# An antibody Fv against the heme-degrading monooxygenase HmoA

The starting design was an antibody Fv that sat against its target mostly through the light chain. That target was the heme-degrading monooxygenase HmoA from Thermomonosporaceae, possibly a single domain of it.

Target sequence: MAQVKVSARDTSQRSEIRVLVYLREPEGERGVIAEAYGRARELLEGTPGLRGDQLLRSVTDPRRFTLVMEWESRRAYAAWEKAHRERGHRSPLRPYQDRERPGGHYEVFALAAGRTFRQGDAVGVSP

Starting design: VH: QVQLQETGGGLVQPGASMKLSCKASGFTINDYNIYWVRQRPGQGLEWVAWIEAGSTVSDYNDKVKGRATITRDTSSNTAYLQMSSLTSEDTAVYYCARLEIDKAYWGQGTTVTVSS VL: DIVLTQTPLTLPVSPGQRATISCRASQSSGYFGDPKIQWYQQKPGQPPKLLVYWTSNLASGVPARFSGSGSGTDFTLTIHPVEPEDFATYFCQQDGVLTLTFGGGTKLEIK

The predicted pose of the binder on its target:
């Protein structure tokens, strides 16, 4: 049985953007970041050019978290950031950003390479 | 040693075009973001354009958008800035630069004078 | 767009004294945080030289008499003590996602 999979080879040409926001949970305040992330997700719902977001927790330091935002392009992220900056909007996660982190409390990356494997899509469709 | 050298400046007439070159030595130009920044006589610094490392993705200051193009040629290890429809407001020293978070490398600049 | 306003335009100071140069951003940081501010030194006929990156970090080889600080919309470069080689023009700079913005400059002069 032959399978045809959709190639992800060309993702780097779209200049997709990843924004990583580094967070640290205050001592004695368990669950506050997960709760704030829930609110942030509601505010971000339907955002043009935002393809997804995830909240990560460090396995070696469980008080450290990272928000990952997936943007379709640098231009989409720039437009969103500009609009929110000009309106004075603030992230629900902002109180928990790790401002003492030596490399800064957030970073913006261009996707240099990557691929995604589709779970449960074991049989492709050939044209 | 990391070095950048601009050439192509000079006296041009209003309405003309120019093409500035930025030759890199000591590094592969395609591996880094490259910027053009200009400085009008007696004034401050103004960003003109940038081109992303390893791609053709670029952007421009609104004042030059539509009449400026930044490119690079990996075989000659050189970046370029082309501008058309020049006016006296484009008279400046033009620098190319490799700007990183904690490092900055600038050329010595090339002077463009647009005379009426 | 964010505008960076430097004050003063000209700062007379004697060697050995403290110089403080201000940079104000027209807008506070957006959704995730404050602007990250760079400081450059420029002497006549020379390209700019990076002194401080990300508001408070000294670039390699920059003397400890330079320091940067600030948050929100207000940022400063401090030189203490001022040395004769420090008389120059200083620019603050911010990276936007698609743009770079420079302040208008502050000329540090011998008093």
């Amino acid at each position: 049985m032959a399978q045809v999979k959709v190639s992800a080879r060309d993702t780097s040409q779209r200049s997709e953007i990843r924004v990583l926001v580094y967070l640290r949970e205050p001592e004695g305040e368990r669950g506050v970041i997960a709760e704030a992330y829930g609110r942030a997700r509601e505010l971000l719902e339907g955002t043009p050019g935002l393809r997804g977001d995830q909240l990560l927790r460090s396995v070696t330091d469980p008080r450290r978290f990272t928000l990952v935002m997936e943007w379709e392009s640098r231009r989409a992220y720039a437009a969103w950031e500009k609009a929110h900056r000009e309106r004075g909007h603030r992230s629900p996660l902002r109180p928990y950003q790790d401002r003492e982190r030596p490399g800064g409390h957030y970073e913006v990356f261009a996707l240099a390479a990557g691929r995604t494997f589709r779970q449960g899509d074991a049989v492709g469709v050939s044209p | 040693q990391v070095q950048l050298q601009e050439t192509g400046g000079g006296l041009v007439q209003p309405g003309a075009s120019m093409k500035l070159s930025c030759k890199a030595s000591g590094f592969t130009i395609n591996d880094y973001n490259i910027y053009w920044v200009r400085q009008r006589p007696g004034q401050g610094l103004e960003w003109v354009a940038w081109i992303e490392a390893g791609s053709t993705v670029s952007d421009y200051n609104d004042k030059v958008k539509g009449r400026a193009t930044i490119t690079r040629d990996t075989s000659s290890n050189t970046a370029y800035l082309q501008m058309s429809s020049l006016t006296s407001e484009d008279t400046a020293v033009y620098y190319c630069a490799r700007l990183e978070i904690d490092k900055a490398y600038w050329g010595q600049g090339t002077t463009v004078t647009v005379s009426s | 767009d964010i505008v960076l306003t430097q004050t003063p335009l000209t700062l007379p100071v004697s060697p050995g004294q403290r110089a403080t140069i201000s940079c104000r951003a027209s807008q506070s940081s957006g959704y995730f945080g404050d602007p990250k501010i760079q400081w450059y030194q420029q002497k006549p006929g020379q390209p700019p030289k990076l002194l401080v990156y990300w508001t408070s970090n000294l670039a390699s080889g920059v003397p400890a008499r330079f320091s940067g600080s600030g948050s929100g919309t207000d940022f400063t470069l401090t030189i203490h003590p001022v040395e004769p080689e420090d008389f120059a023009t200083y620019f603050c700079q911010q990276d936007g996602v698609l743009t770079l913005t420079f302040g208008g400059g502050t000329k540090l002069e011998i008093k």

Residues are numbered sequentially along each chain, not by an antibody convention. Binder residues are labelled heavy-chain or light-chain, and the others belong to the target. Every structure here was computed, and each mutation's effect was inferred from the modelled interface, not measured.

CDR-L1 made most of the contacts. Light-chain Y31 lay against the target's W80, H84 and H89 to S91, light-chain F32 reached V19, V21, M69, W80 and Y106, and light-chain D34 formed a salt bridge with R94. In CDR-L3, light-chain V97 and L98 rested on the helix carrying R74 and A78. From CDR-H2, heavy-chain W50 and E52 also met R74.

## The light-chain loops

Trial 1 made light-chain Y31W+L98Y, and predicted affinity fell sharply. The model could not place the Fv with confidence, so there were no new contacts to compare. Both mutations enlarged side chains already touching the target, and either might have caused crowding. The starting design remained the running best.

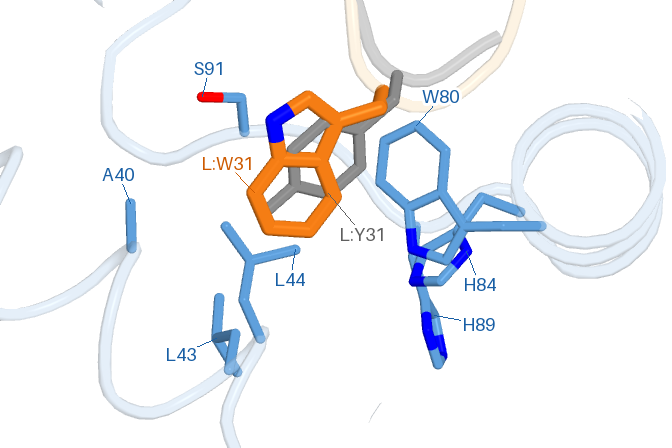
Light-chain Y31W near the target's L43, L44, W80, H84 and H89, with the old side chain gray, the new one orange and target residues blue. Dashes in these pictures mark polar contacts in a single prediction; the text goes by what most predictions agree on, which may be fewer bonds.

Trial 2, light-chain Y31W+G33K, was predicted to strengthen binding and became the running best. The tryptophan kept the tyrosine's contacts, including a backbone hydrogen bond with S91, and extended to L43, L44 and P92, a nonpolar patch suited to a larger ring. Where glycine had hardly met the target, lysine lay against E81 and Y106, and its backbone hydrogen-bonded to R94. The credit could not be divided, but tryptophan was evidently tolerated here, casting suspicion on L98Y in trial 1.

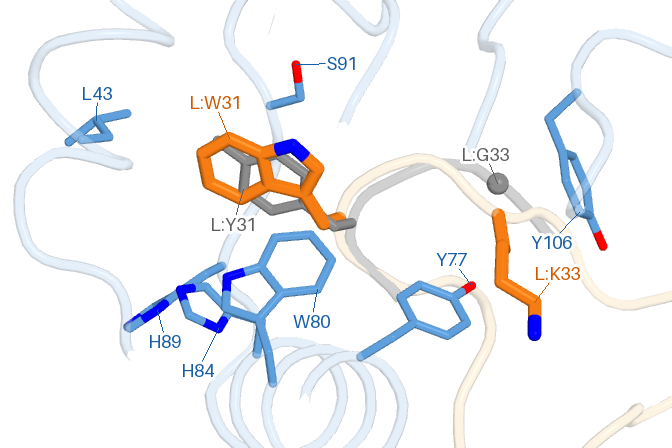
Light-chain Y31W+G33K with the target's L43, W80, H84, H89 and Y106.

With light-chain P35F in trial 3, predicted affinity rose again, and the mutation was kept. Neither residue made steady contact with the target in this comparison. Elsewhere, the backbone of light-chain G30 gained a hydrogen bond to R90, and heavy-chain V57 settled against S15. Removing proline's backbone constraint may have let CDR-L1 adjust, though the contacts did not establish that.

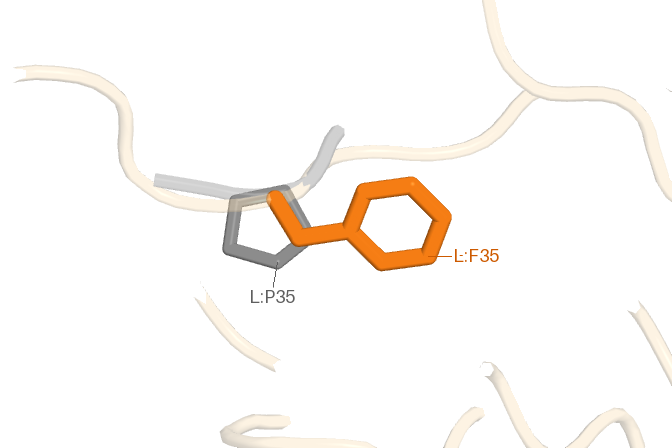
Light-chain P35F, with no target residue close enough to be drawn.

## CDR-H2 and the margins of the interface

Trial 4 introduced heavy-chain V57E+S58T, which was predicted to strengthen binding and was carried forward. The glutamate touched S15 as the valine had, while the threonine only grazed R75, where serine had made no steady contact. Added negative charge near R74 and R75 may have helped, but these contacts explained little.

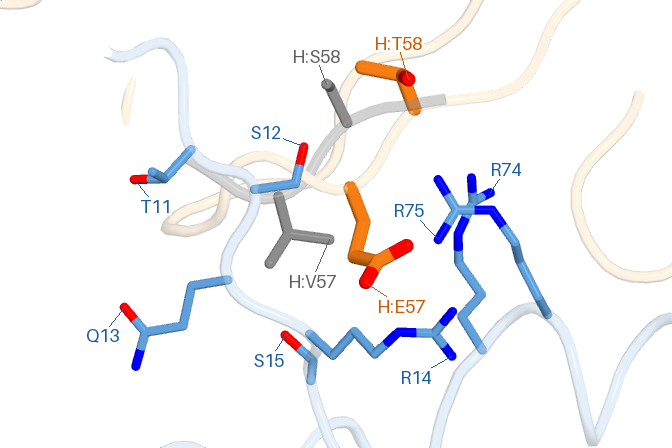
Heavy-chain V57E+S58T with the target's S12, R14, S15, R74 and R75.

Predicted affinity hardly moved in trial 5, with heavy-chain A104G plus light-chain I37V. These positions, in CDR-H3 and CDR-L1, had no steady contact with the target before or after being trimmed. The running best stayed as it was.

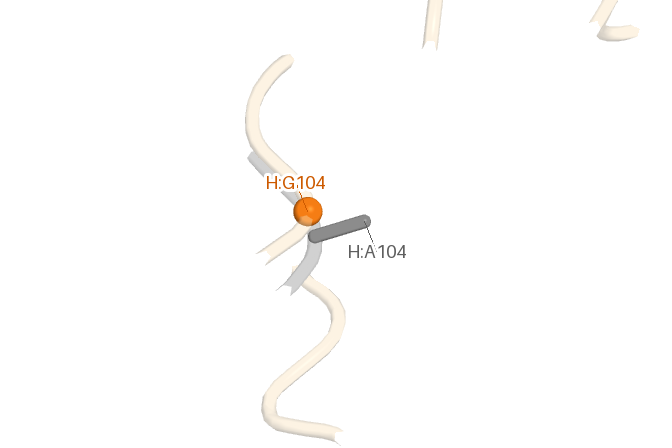
Heavy-chain A104G, with no target residue close enough to be drawn.

## The middle of CDR-L1

Trial 6, light-chain W31Y+K33S, was predicted to weaken binding and was set aside. Tyrosine gained contact with E81 but gave up L43, L44 and P92. Serine preserved the lysine's backbone bond to R94 and its contact with Y106, but lacked its length and charge. Lost nonpolar packing was a plausible cause, although either mutation could have contributed.

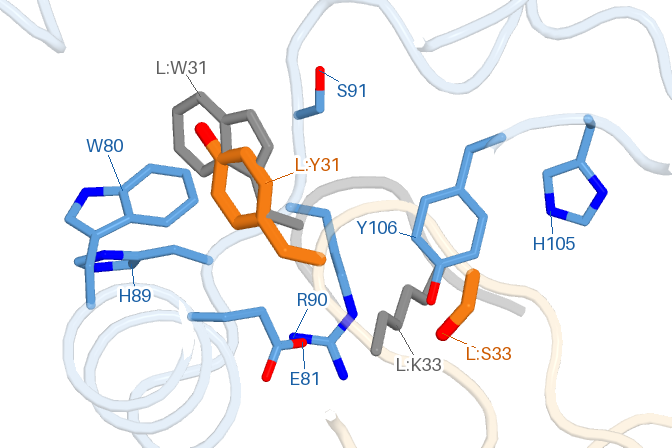
Light-chain W31Y+K33S with the target's W80, E81, H89, S91 and Y106.

In trial 7, light-chain K33D alone brought a steep fall in predicted affinity and was rejected. Aspartate formed salt bridges with R94 and R99, but lost the contact with Y106 and the backbone bond to R94. Light-chain S29 and G30 also lost their hydrogen bonds to R90. Light-chain D34 already paired with R94 and R99, so a second acid may have competed with it and pulled the loop out of position. New salt bridges were no guarantee of a better design.

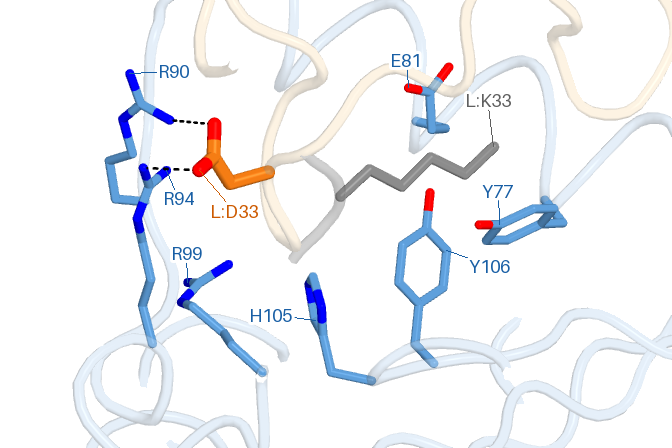
Light-chain K33D with the target's E81, R90, R94, R99 and Y106.

## The surroundings of R74 and E81

Heavy-chain T56D, in trial 8, left predicted binding about the same and was not kept. Neither threonine nor aspartate held a steady contact from this part of CDR-H2, so the added charge apparently had no partner.

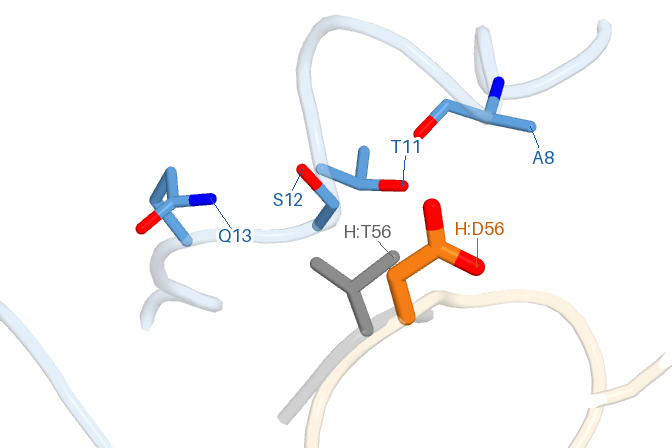
Heavy-chain T56D near the target's A8, T11, S12 and Q13.

Trial 9 paired light-chain K33R+L98F, and predicted affinity rose, giving a new running best. Arginine retained the lysine's contacts and added a salt bridge with E81 and a hydrogen bond to Y106, despite lying near the positively charged R85. Its long side chain and broad guanidinium group can serve several partners at once. Phenylalanine kept the leucine's contacts with R74 and A78 and also reached I17 and Y77. Both gains were chemically sensible, and the trial did not separate them.

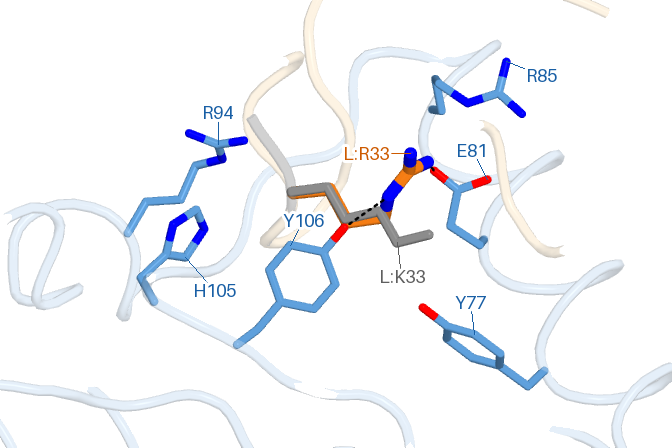
Light-chain K33R with the target's Y77, E81, R85, R94 and Y106.

Trial 10 restored two starting residues, heavy-chain E57V plus light-chain F98L, and was predicted to weaken binding. In the running best, heavy-chain E57 had by then formed a salt bridge with R74, whereas valine touched only S12. Leucine fell short of I17 and Y77. Either loss could have mattered, and both reversions were discarded.

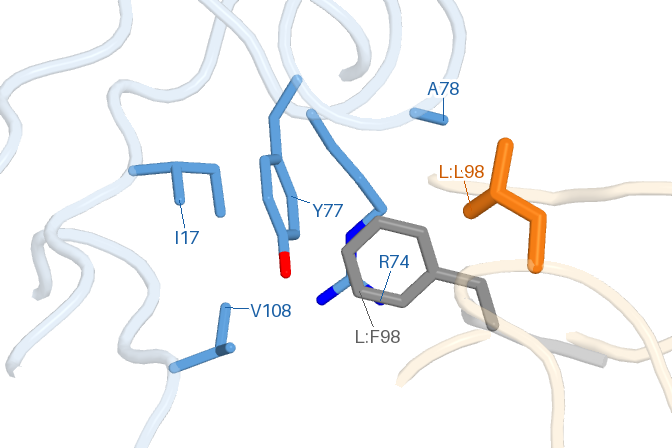
Light-chain F98L with the target's I17, R74, Y77, A78 and V108.

## CDR-L1 along the target's arginines

Predicted affinity fell in trial 11 with light-chain S29N+G30Y, so the running best stood. Serine had hydrogen-bonded to both R90 and R94, while asparagine held only R90. Tyrosine kept the glycine's backbone bond to R94 and added packing against E81 and R85. However, light-chain R33 lost its packing on E81, and light-chain Q27 and S28 lost hydrogen bonds to R85 and R90. The extra bulk may have displaced its neighbours.

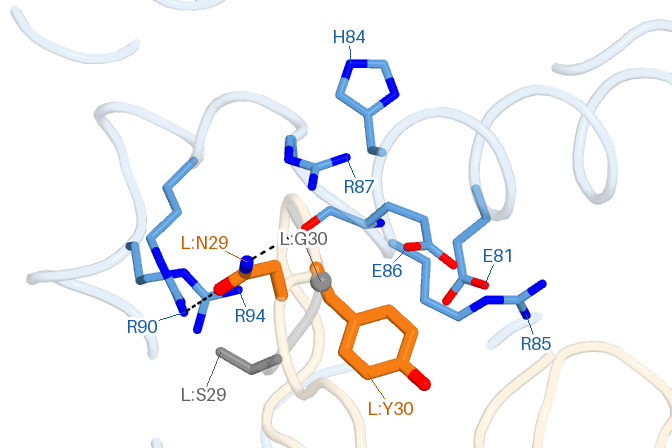
Light-chain S29N+G30Y with the target's E81, H84, R85, R90 and R94.

Trial 12, light-chain S28A+D34V, was predicted to weaken binding greatly and was dropped. Alanine lacked the hydroxyl for serine's hydrogen bond to R90. Valine still touched H105 but could not replace the aspartate's salt bridges with R94 and R99. Leaving those arginines without their acidic partner was probably the greater cost, though neither mutation was tried alone.

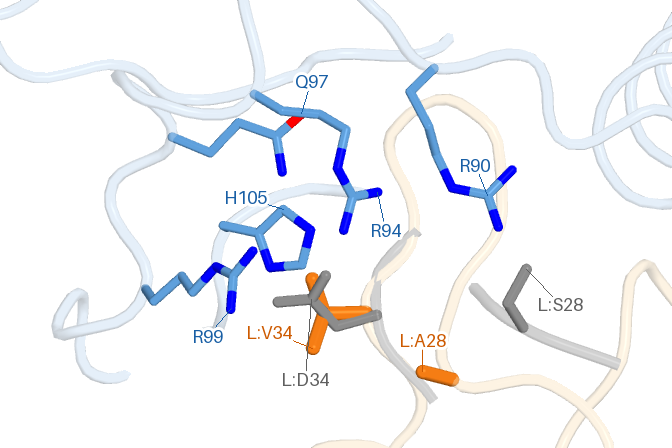
Light-chain S28A+D34V with the target's R90, R94, R99 and H105.

## CDR-L1 and CDR-L3 along the helix

Light-chain R33G+F98L, in trial 13, caused a large drop in predicted affinity and was not adopted. Glycine gave up the salt bridge with E81 and the hydrogen bonds to Y106 and R94, leaving only glancing contacts. Leucine again lost I17 and Y77, and heavy-chain E57 lost its salt bridge with R74.

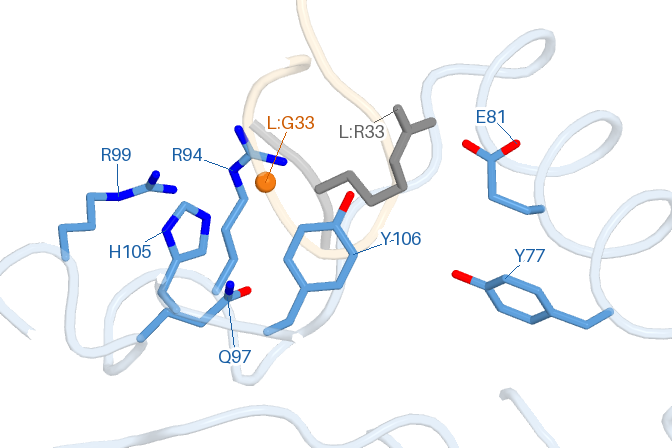
Light-chain R33G with the target's E81, R94, R99, H105 and Y106.

Trial 14 tested light-chain V97T+F98M, which was predicted to weaken binding and was also left behind. Threonine stayed against Y77 and A78 and exchanged valine's packing on E81 for a hydrogen bond. Methionine touched only R74, losing I17, Y77 and A78. A flexible chain seemed a poor substitute for the flat ring, although the more polar threonine may have shared the blame.

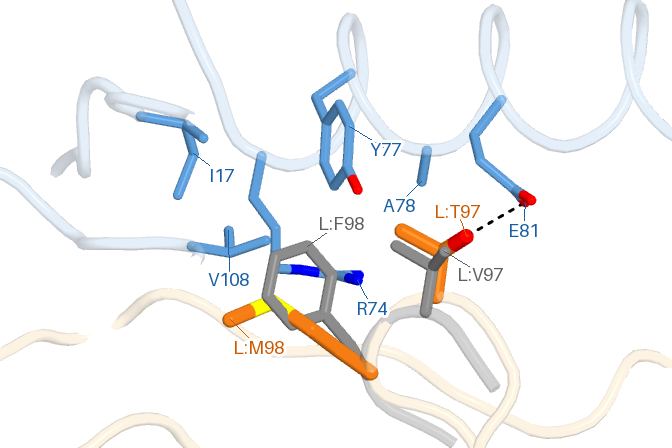
Light-chain V97T+F98M with the target's I17, R74, Y77, A78 and E81.

In trial 15, light-chain R33G by itself sent predicted affinity far down, and the running best was retained. The links to E81, Y106 and R94 faded as before. The neighbours suffered too, as light-chain W31 lost its backbone bond to R94, and light-chain F32 and D34 lost contacts with H105. This mutation alone was enough for a fall like that of trial 13, suggesting that the arginine also helped to position the loop.

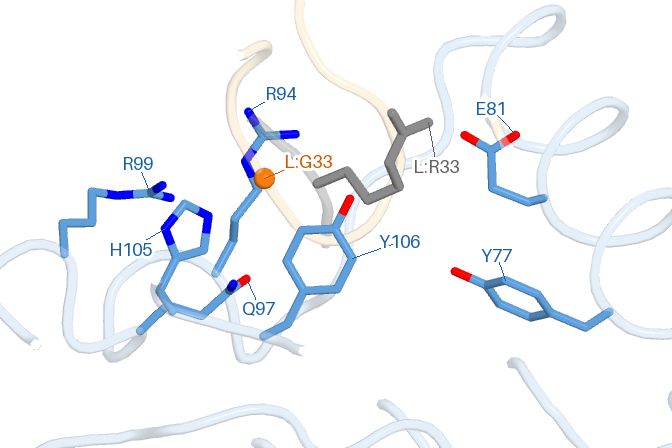
Light-chain R33G with the target's Y77, E81, R94, H105 and Y106.

## The whole interface

The best design overall came from trial 9. It carried heavy-chain V57E+S58T and light-chain Y31W+G33R+P35F+L98F. Its modelled interface was confident, and its predicted binding was far stronger than at the start.

Final design: VH: QVQLQETGGGLVQPGASMKLSCKASGFTINDYNIYWVRQRPGQGLEWVAWIEAGSTETDYNDKVKGRATITRDTSSNTAYLQMSSLTSEDTAVYYCARLEIDKAYWGQGTTVTVSS VL: DIVLTQTPLTLPVSPGQRATISCRASQSSGWFRDFKIQWYQQKPGQPPKLLVYWTSNLASGVPARFSGSGSGTDFTLTIHPVEPEDFATYFCQQDGVFTLTFGGGTKLEIK

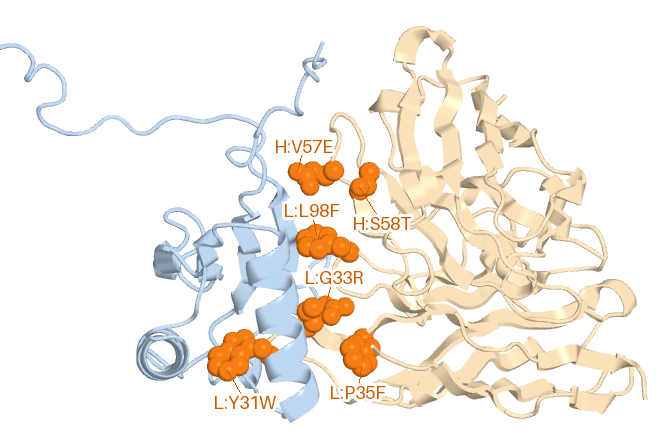
The final complex, with the target pale blue, the binder pale orange and side chains that differ from the start as orange spheres.

The predictions favored an interface carried by CDR-L1. At light-chain 31, they favored tryptophan, spanning from W80 to L43, L44 and P92, beside light-chain F32, which was never varied. The clearest preference was at light-chain 33, for a long, positive side chain reaching E81 and Y106, with arginine in the best design. Phenylalanine was preferred to proline at light-chain 35, where it eventually rested on R85.

On evidence from paired mutations, the predictions also favored an acid at light-chain 34 for R94 and R99, serines at light-chain 28 and 29, and glycine at light-chain 30. Around R74, they favored valine and phenylalanine at light-chain 97 and 98, and glutamate at heavy-chain 57.

They argued most firmly against glycine or aspartate at light-chain 33. More tentatively, they disfavored removing the charge at light-chain 34, adding bulk at light-chain 29 and 30, and using tyrosine, methionine or leucine at light-chain 98.